Engineer: A tyrosine in a loop of the target, a cyclin-dependent kinase regulatory subunit, has both CDR2 and CDR3 of our nanobody resting on it.

The target sequence is: MSKDIYYSDKYYDEQFEYRHVVLPKELVKMVPKTHLMTEAEWRSIGVQQSRGWIHYMIHKPEPHILLFRRPKTD

The starting nanobody is: QVQLQESGGGLVQAGGSLRLSCAASGRISDDDAMGWFRQAPGKEREFVTAIIWGIGATNYADSVKGRFTISRDNAKNTAYLQMNSLKPEDTAVYYCAGGSLLGLRSPERYPYWGQGTQVTVSS

Folding the sequences together gives this model.
Amino acid sequence: MSKDIYYSDKYYDEQFEYRHVVLPKELVKMVPKTHLMTEAEWRSIGVQQSRGWIHYMIHKPEPHILLFRRPKTD
Amino acid sequence: QVQLQESGGGLVQAGGSLRLSCAASGRISDDDAMGWFRQAPGKEREFVTAIIWGIGATNYADSVKGRFTISRDNAKNTAYLQMNSLKPEDTAVYYCAGGSLLGLRSPERYPYWGQGTQVTVSS
């Protein structure tokens, strides 16, 4: 399951680092359409990344792309 | 369909600066990435930088970080690459690419490409 999940390179603005995660079509049905996922929820789908990432926006044109950000440590 | 047109290339001495532009023919989605790649003779096309159109977040190749800056002007549908402290090894054809969130650094994931503009940095 997690082997088919694609993790983008990070990108940055002044306050946040960002990444997006591309789910295989088999997992898209597990993505809530009505709320942003908690850490427990996106880990239960199979997303594996360090702590602190926030699912901050639903990408409606391509819901299989999960949009994450977290505050920069530097 | 989006068509991309680069401009601003040329010959410049080492240590100098150039600003490249990439004008788009159509509207660029807030979710699209716009990027710059370059190719020197005999080498593979390499990633330079990308910007996420809507939020303006950026990614830079290590070789250009601190010297190059990508920006965009939403009203003009144009991305810019400001190149400072240029070195002879920056000599290449520079390509603008757009339309991808799937892989910021991966040229095969960008559907739209410009024709390229030559940048030559003399020592």

What surrounds that tyrosine?

Analyst: It is target Y11, numbering each chain sequentially, with no antibody scheme. Binder CDR2 lies along target K10, Y11, Y12 and Y18. CDR3 reaches from target Y6 and D9 across to H20, V22, H59 and I65, and CDR1 also meets H59. Every structure and outcome here is computed, and none is measured. Each step is compared with the incumbent, the best design so far.

Engineer: True or false: N59->T/L104->W makes the nanobody a weaker binder.

Analyst: True, it is predicted to be weaker. In the incumbent, CDR2's N59 hydrogen-bonds to the backbone of target K10, and CDR3's L104 packs against target Y11. The variant has no reliable pose, so I can't describe new contacts or blame either substitution.

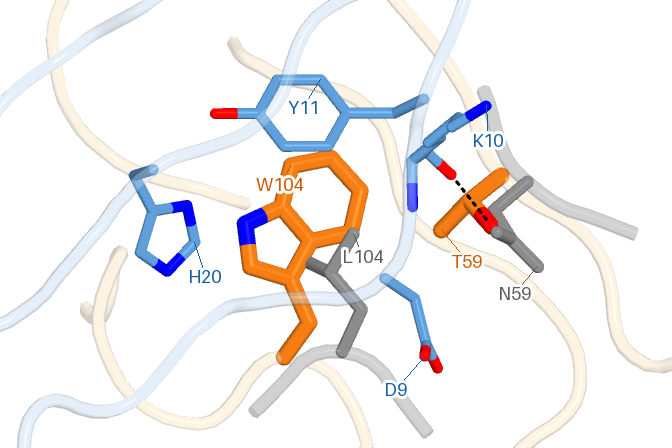
N59->T/L104->W near target D9, K10, Y11 and H20, with old side chains gray, new ones orange and target residues blue. The close-ups each come from a single predicted structure, whose polar contacts are dashed; only those that persist from model to model count as bonds in the text.

Engineer: Before I put I52->A on the order sheet, does it hurt binding?

Analyst: No, it's predicted to be essentially neutral. Alanine at this CDR2 position still rests against target Y11, as isoleucine does, so a small nonpolar contact seems sufficient here. The incumbent keeps I52.

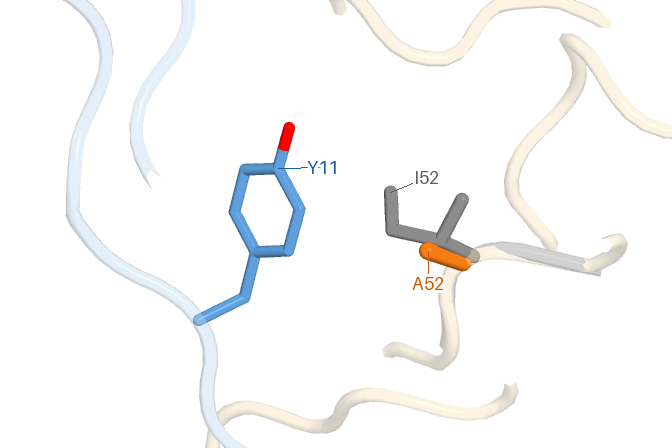
I52->A beside target Y11.

Engineer: Comment on whether N59->Y favours or disfavours binding.

Analyst: It strongly disfavours predicted binding. Asparagine bonds to the target's K10 backbone, while the tyrosine variant cannot be placed with confidence. A large ring may not fit so close to that loop.

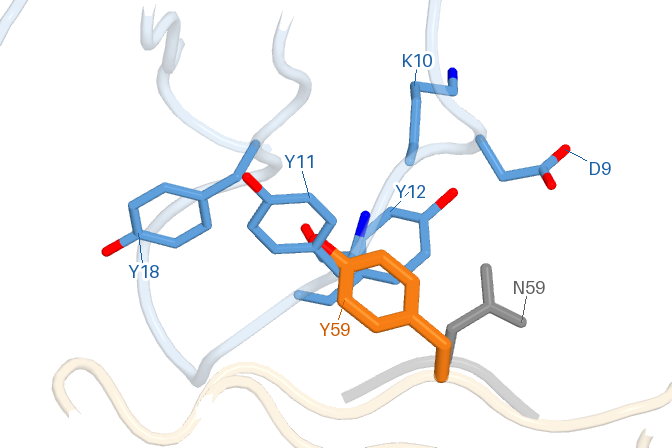
N59->Y laid onto the earlier design's pose, near target D9, K10, Y11, Y12 and Y18.

Engineer: Would N59->Y/L104->I be a step backward?

Analyst: Yes, modelled binding worsens greatly. No dependable pose shows what replaces the bond to target K10 or the leucine's contact with Y11. Tyrosine alone does similar damage, so this says little about isoleucine beyond its failure to rescue the design.

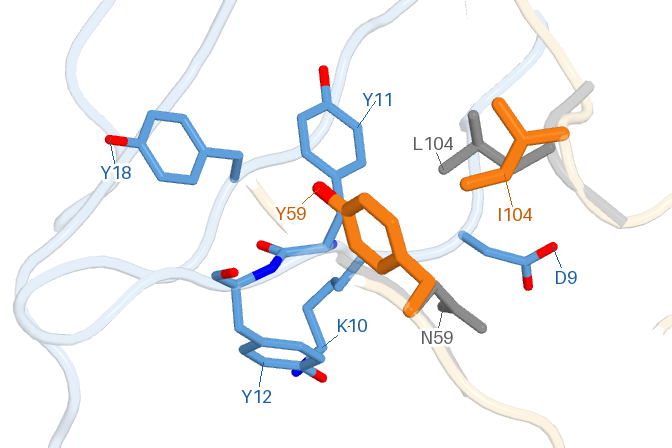
N59->Y/L104->I laid onto the earlier design's pose, near target D9, K10, Y11, Y12 and Y18.

Engineer: Does L101->F/G103->Y, in CDR3, make the association less stable?

Analyst: No, the predicted association becomes much more stable, and this is the new incumbent. F101 keeps the leucine's packing on target H20 and H59 and also reaches L67. Y103 lies against target Y6, which glycine only grazes. The backbone hydrogen bond to H20 passes from binder position 101 to L102, while L102 leaves target V22 and binder D31 loses its bond to H59. The added rings plausibly cover more of the target's aromatic and nonpolar surface, but I can't divide the credit.

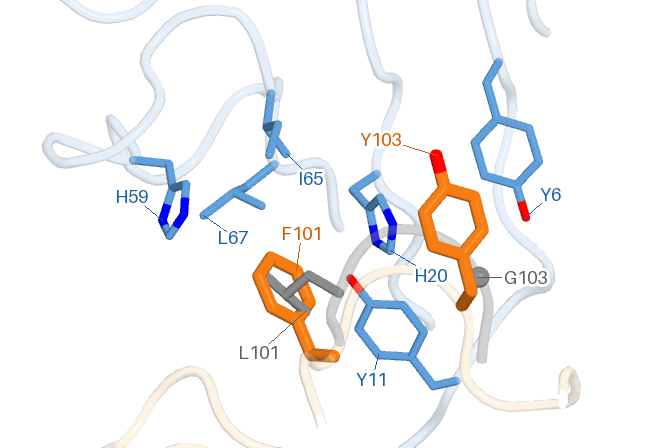
L101->F/G103->Y among target Y6, Y11, H20, H59, I65 and L67.

Engineer: Indicate whether L102->I raises, lowers or preserves binding.

Analyst: It raises predicted binding, and I102 is carried forward. Isoleucine retains the backbone bond to target H20 and the packing on I65, but drops leucine's packing on H20. The contacts don't explain the gain, though branching nearer the backbone might steady the loop.

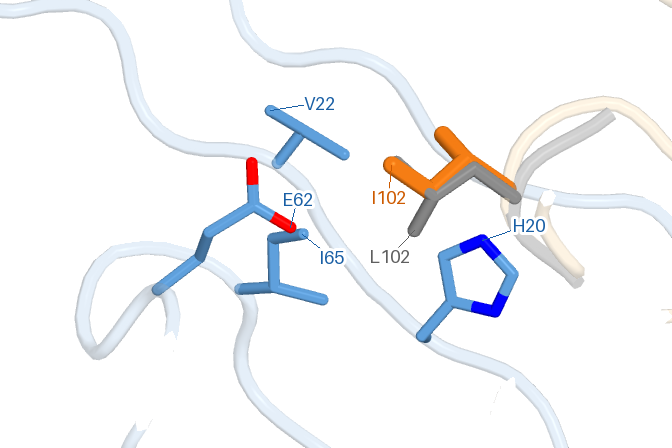
L102->I near target H20, V22, E62 and I65.

Engineer: True or false: G56->D, in CDR2, weakens binding.

Analyst: True, and the predicted loss is large. Glycine only brushes target Y12, and aspartate brushes Y12 and D13, which hardly accounts for it. Perhaps the loop needs glycine's flexibility, or the new negative charge is repelled by D13.

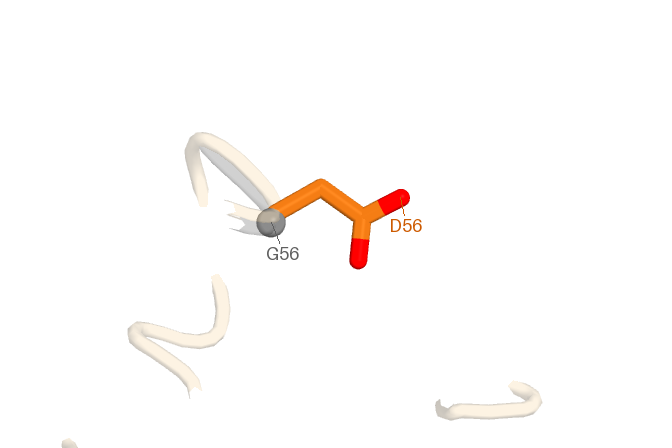
G56->D, with no target residue close enough to be drawn.

Engineer: Before I order D31->S/L104->W, does it hurt binding?

Analyst: No, it's predicted to help, and both substitutions join the incumbent. In CDR1, S31 largely withdraws from target H59, where aspartate packs. W104 spreads over target D9, K10 and Y11, where leucine reaches only Y11. Binder N59 also settles against Y11, and R105 regains the salt bridge to D9 that it has in the starting design. The broad indole is an appealing explanation, but neither substitution is isolated, and the same tryptophan fares worse alongside N59->T in the starting background.

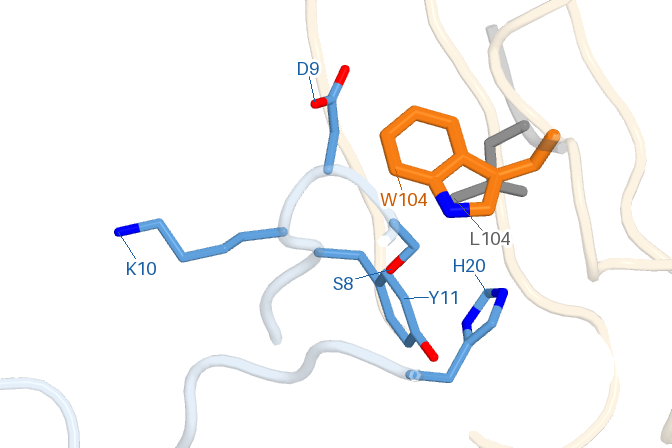
L104->W beside target S8, D9, K10, Y11 and H20.

Engineer: Does S31->Q favour or disfavour binding?

Analyst: It disfavours binding in the prediction. Glutamine packs against target H59, which serine scarcely reaches, but binder N59 loses its packing on Y11. A longer side chain here may nudge the nanobody out of position, so an added contact need not be a gain.

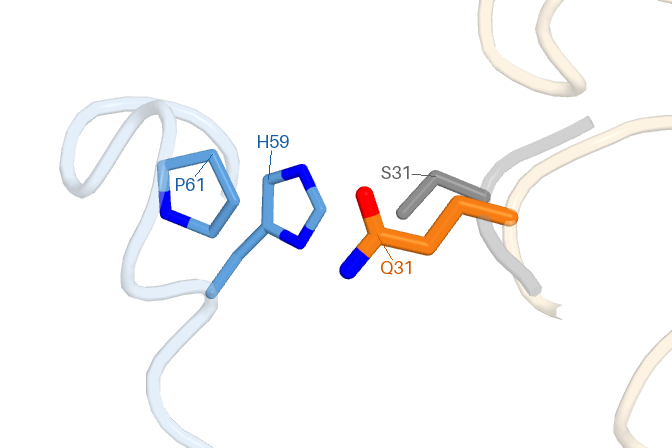
S31->Q near target H59 and P61.

Engineer: Would I102->F/W104->L be a step backward?

Analyst: Yes, a long one in predicted binding. F102 keeps the bond to target H20 and the I65 contact, and adds H59 and E62, while L104 retreats to Y11 alone. Binder F101 trades H59 for Y11, and N59 comes off Y11. The new ring may displace its neighbour, or the tryptophan's coverage may be missed, or both.

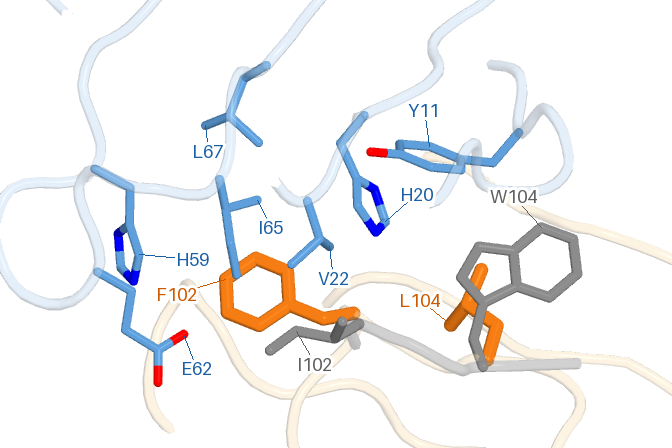
I102->F/W104->L among target Y11, H20, V22, H59, E62, I65 and L67.

Engineer: Does F101->N make the association less stable?

Analyst: Yes, it is computed to be far less stable. Asparagine hydrogen-bonds to target E62 but gives up the ring's packing on H20, H59 and L67. Binder I102 picks up H20, and I55 loses Y11. This substitution comes alone, so it is good evidence that a small polar group cannot stand in for phenylalanine on this patch.

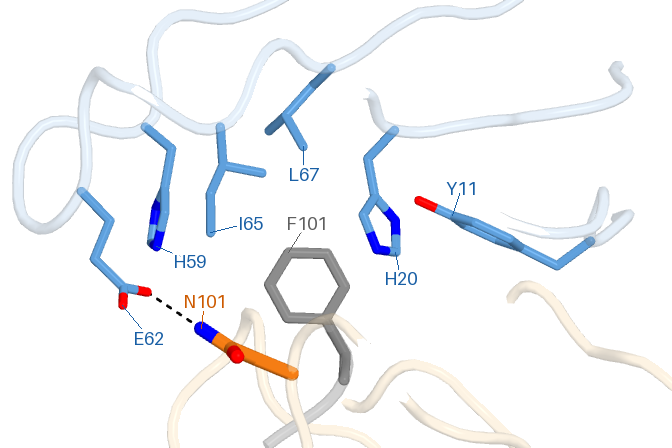
F101->N among target Y11, H20, H59, E62, I65 and L67.

Engineer: Does I52->S/N59->V raise, lower or preserve binding?

Analyst: It lowers predicted binding sharply. S52 has no lasting contact with the target, and V59 loses the K10 bond and only skims Y11. Binder I55 leaves Y11 too. CDR3 rearranges, with F101 moving from target H20 and H59 to Y11, and I102 and W104 meeting H20. Loosening CDR2 seems to disturb the whole interface, though this step can't separate the substitutions.

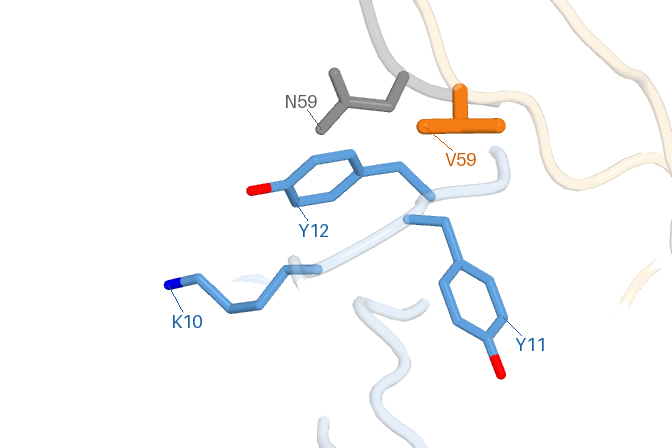
N59->V beside target K10, Y11 and Y12.

Engineer: True or false: S31->L/R105->G gives a weaker binder.

Analyst: True, much weaker by prediction, and no trustworthy pose emerges. Glycine cannot make the salt bridge from CDR3's R105 to target D9, and leucine adds bulk where serine hardly meets H59. Either could be responsible.

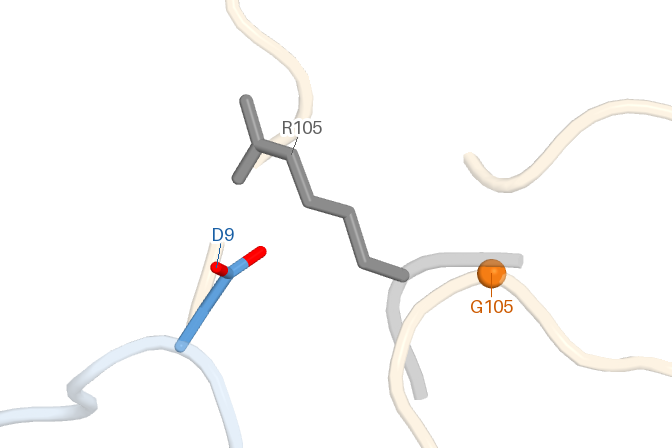
R105->G beside target D9.

Engineer: Before I52->S goes on the order sheet by itself, does it hurt binding?

Analyst: Yes, predicted binding suffers badly. Serine loses hold of target Y11, binder I55 and N59 lose it too, and N59's bond to K10 goes, while I102 gains H20. Alanine is tolerated here in the starting design, so I suspect polarity matters more than size, although the backgrounds differ. This substitution could also account for the loss when paired with N59->V.

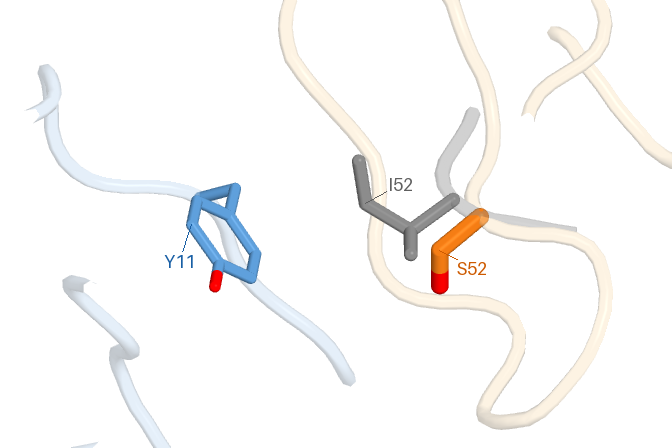
I52->S beside target Y11.

Engineer: Comment on whether N59->G favours or disfavours binding.

Analyst: It is predicted to do neither, and N59 stays. Glycine gives up the bond to target K10 and nearly all contact with Y11, so these appear dispensable in this incumbent. That suggests the trouble with tyrosine here is bulk rather than a missing hydrogen bond.

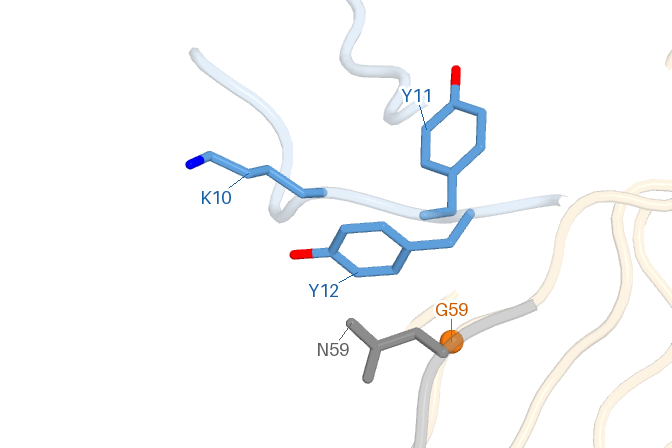
N59->G beside target K10, Y11 and Y12.

Engineer: Would F101->L/Y103->N be a step backward?

Analyst: Yes, modelled binding worsens considerably. L101 packs on target H20 and bonds to it through the backbone, but misses H59 and L67. N103 still touches target Y6 and adds a hydrogen bond to it, and binder S31 now packs on and bonds to H59. These polar gains apparently don't repay the loss of both rings, whose separate shares are unknown.

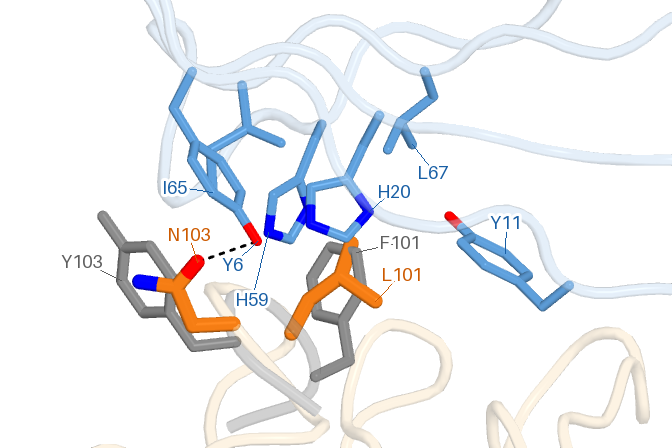
F101->L/Y103->N among target Y6, Y11, H20, H59, I65 and L67.

Engineer: Does A57->S/F101->Y make the association less stable?

Analyst: Yes, much less stable in the model. In CDR2, S57 keeps alanine's contacts with target Y11, Y12 and Y18, while Y101 holds H20 but loses H59 and L67. Each substitution adds a hydroxyl that may be costly to bury. The visible change is at 101, but that doesn't clear the serine.

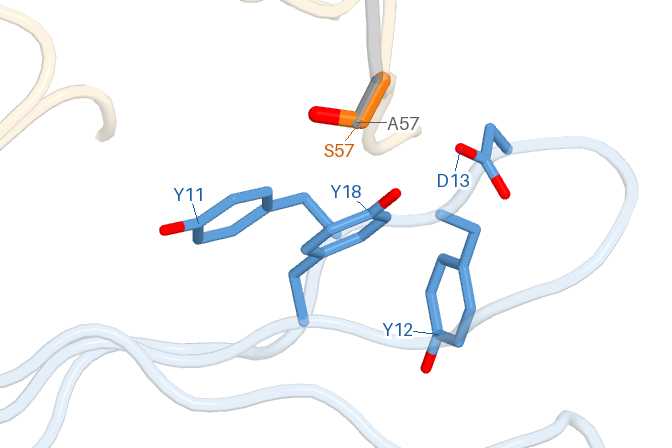
A57->S among target Y11, Y12, D13 and Y18.

Engineer: Indicate whether R105->N raises, lowers or preserves binding.

Analyst: It preserves predicted binding, and the incumbent keeps R105. A hydrogen bond to target D9 replaces arginine's packing and salt bridge, so a neutral polar partner seems to serve about as well as a positive charge.

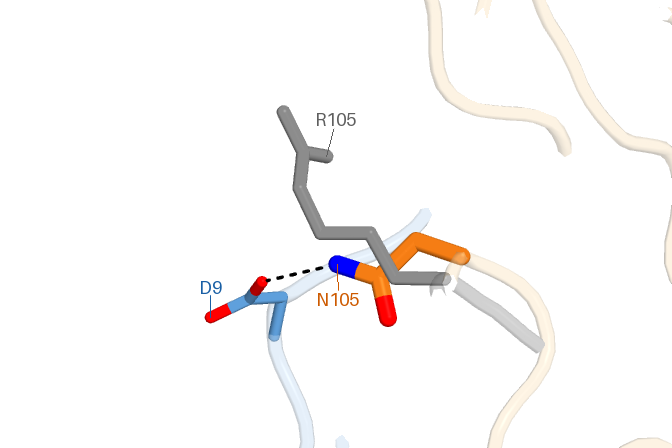
R105->N beside target D9.

Engineer: True or false: Y103->I/W104->N weakens binding.

Analyst: True, the predicted weakening is severe. The substitutions remove the rings lying on target Y6 and across D9, K10 and Y11. With no credible pose for the variant, I can only infer that at least one of those rings matters.

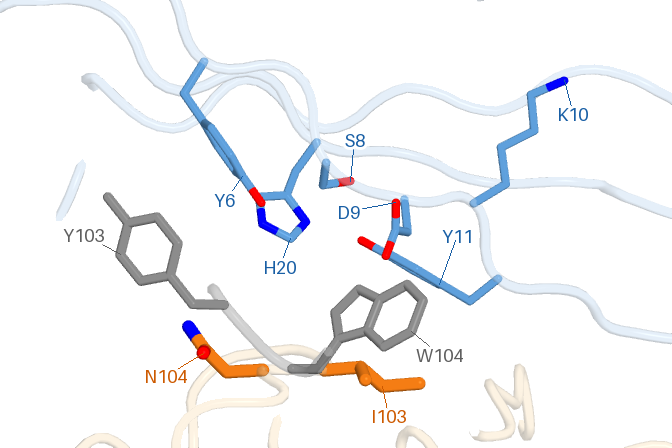
Y103->I/W104->N near target Y6, S8, D9, K10, Y11 and H20.

Engineer: Which design comes out best overall?

Analyst: The one carrying D31->S/L101->F/L102->I/G103->Y/L104->W. It is predicted to bind far better than the start, with a confidently modelled interface.

Its sequence is: QVQLQESGGGLVQAGGSLRLSCAASGRISDSDAMGWFRQAPGKEREFVTAIIWGIGATNYADSVKGRFTISRDNAKNTAYLQMNSLKPEDTAVYYCAGGSFIYWRSPERYPYWGQGTQVTVSS

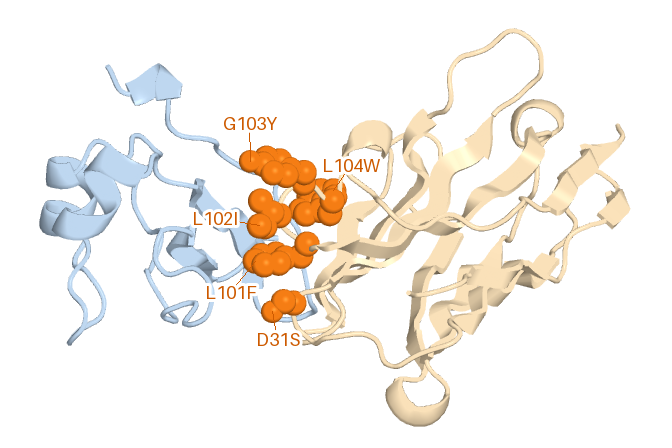
The whole final complex, with the target pale blue, the binder pale orange and side chains that differ from the start as orange spheres.

Engineer: So what does this target want from a binder?

Analyst: The predictions favour nonpolar and aromatic coverage around target Y11 and H20. In CDR3, that means phenylalanine at 101 against H20, H59 and L67, and isoleucine at 102 against I65, with its backbone bonded to H20. They also favour tyrosine at 103 on Y6 and tryptophan at 104 across D9 to Y11, though neither is assessed alone. At 105, arginine or asparagine can partner D9.

In CDR2, the favoured design lays I52, I55 and A57 against target Y11, with the latter two reaching Y18, and pairs the T58 backbone with Y12. Binder position 59 accepts asparagine or glycine, and serine is preferred to glutamine at 31 in CDR1. The predictions argue against serine at 52, aspartate at 56, tyrosine at 59 and asparagine at 101, and more broadly against giving up ring packing to gain a hydrogen bond.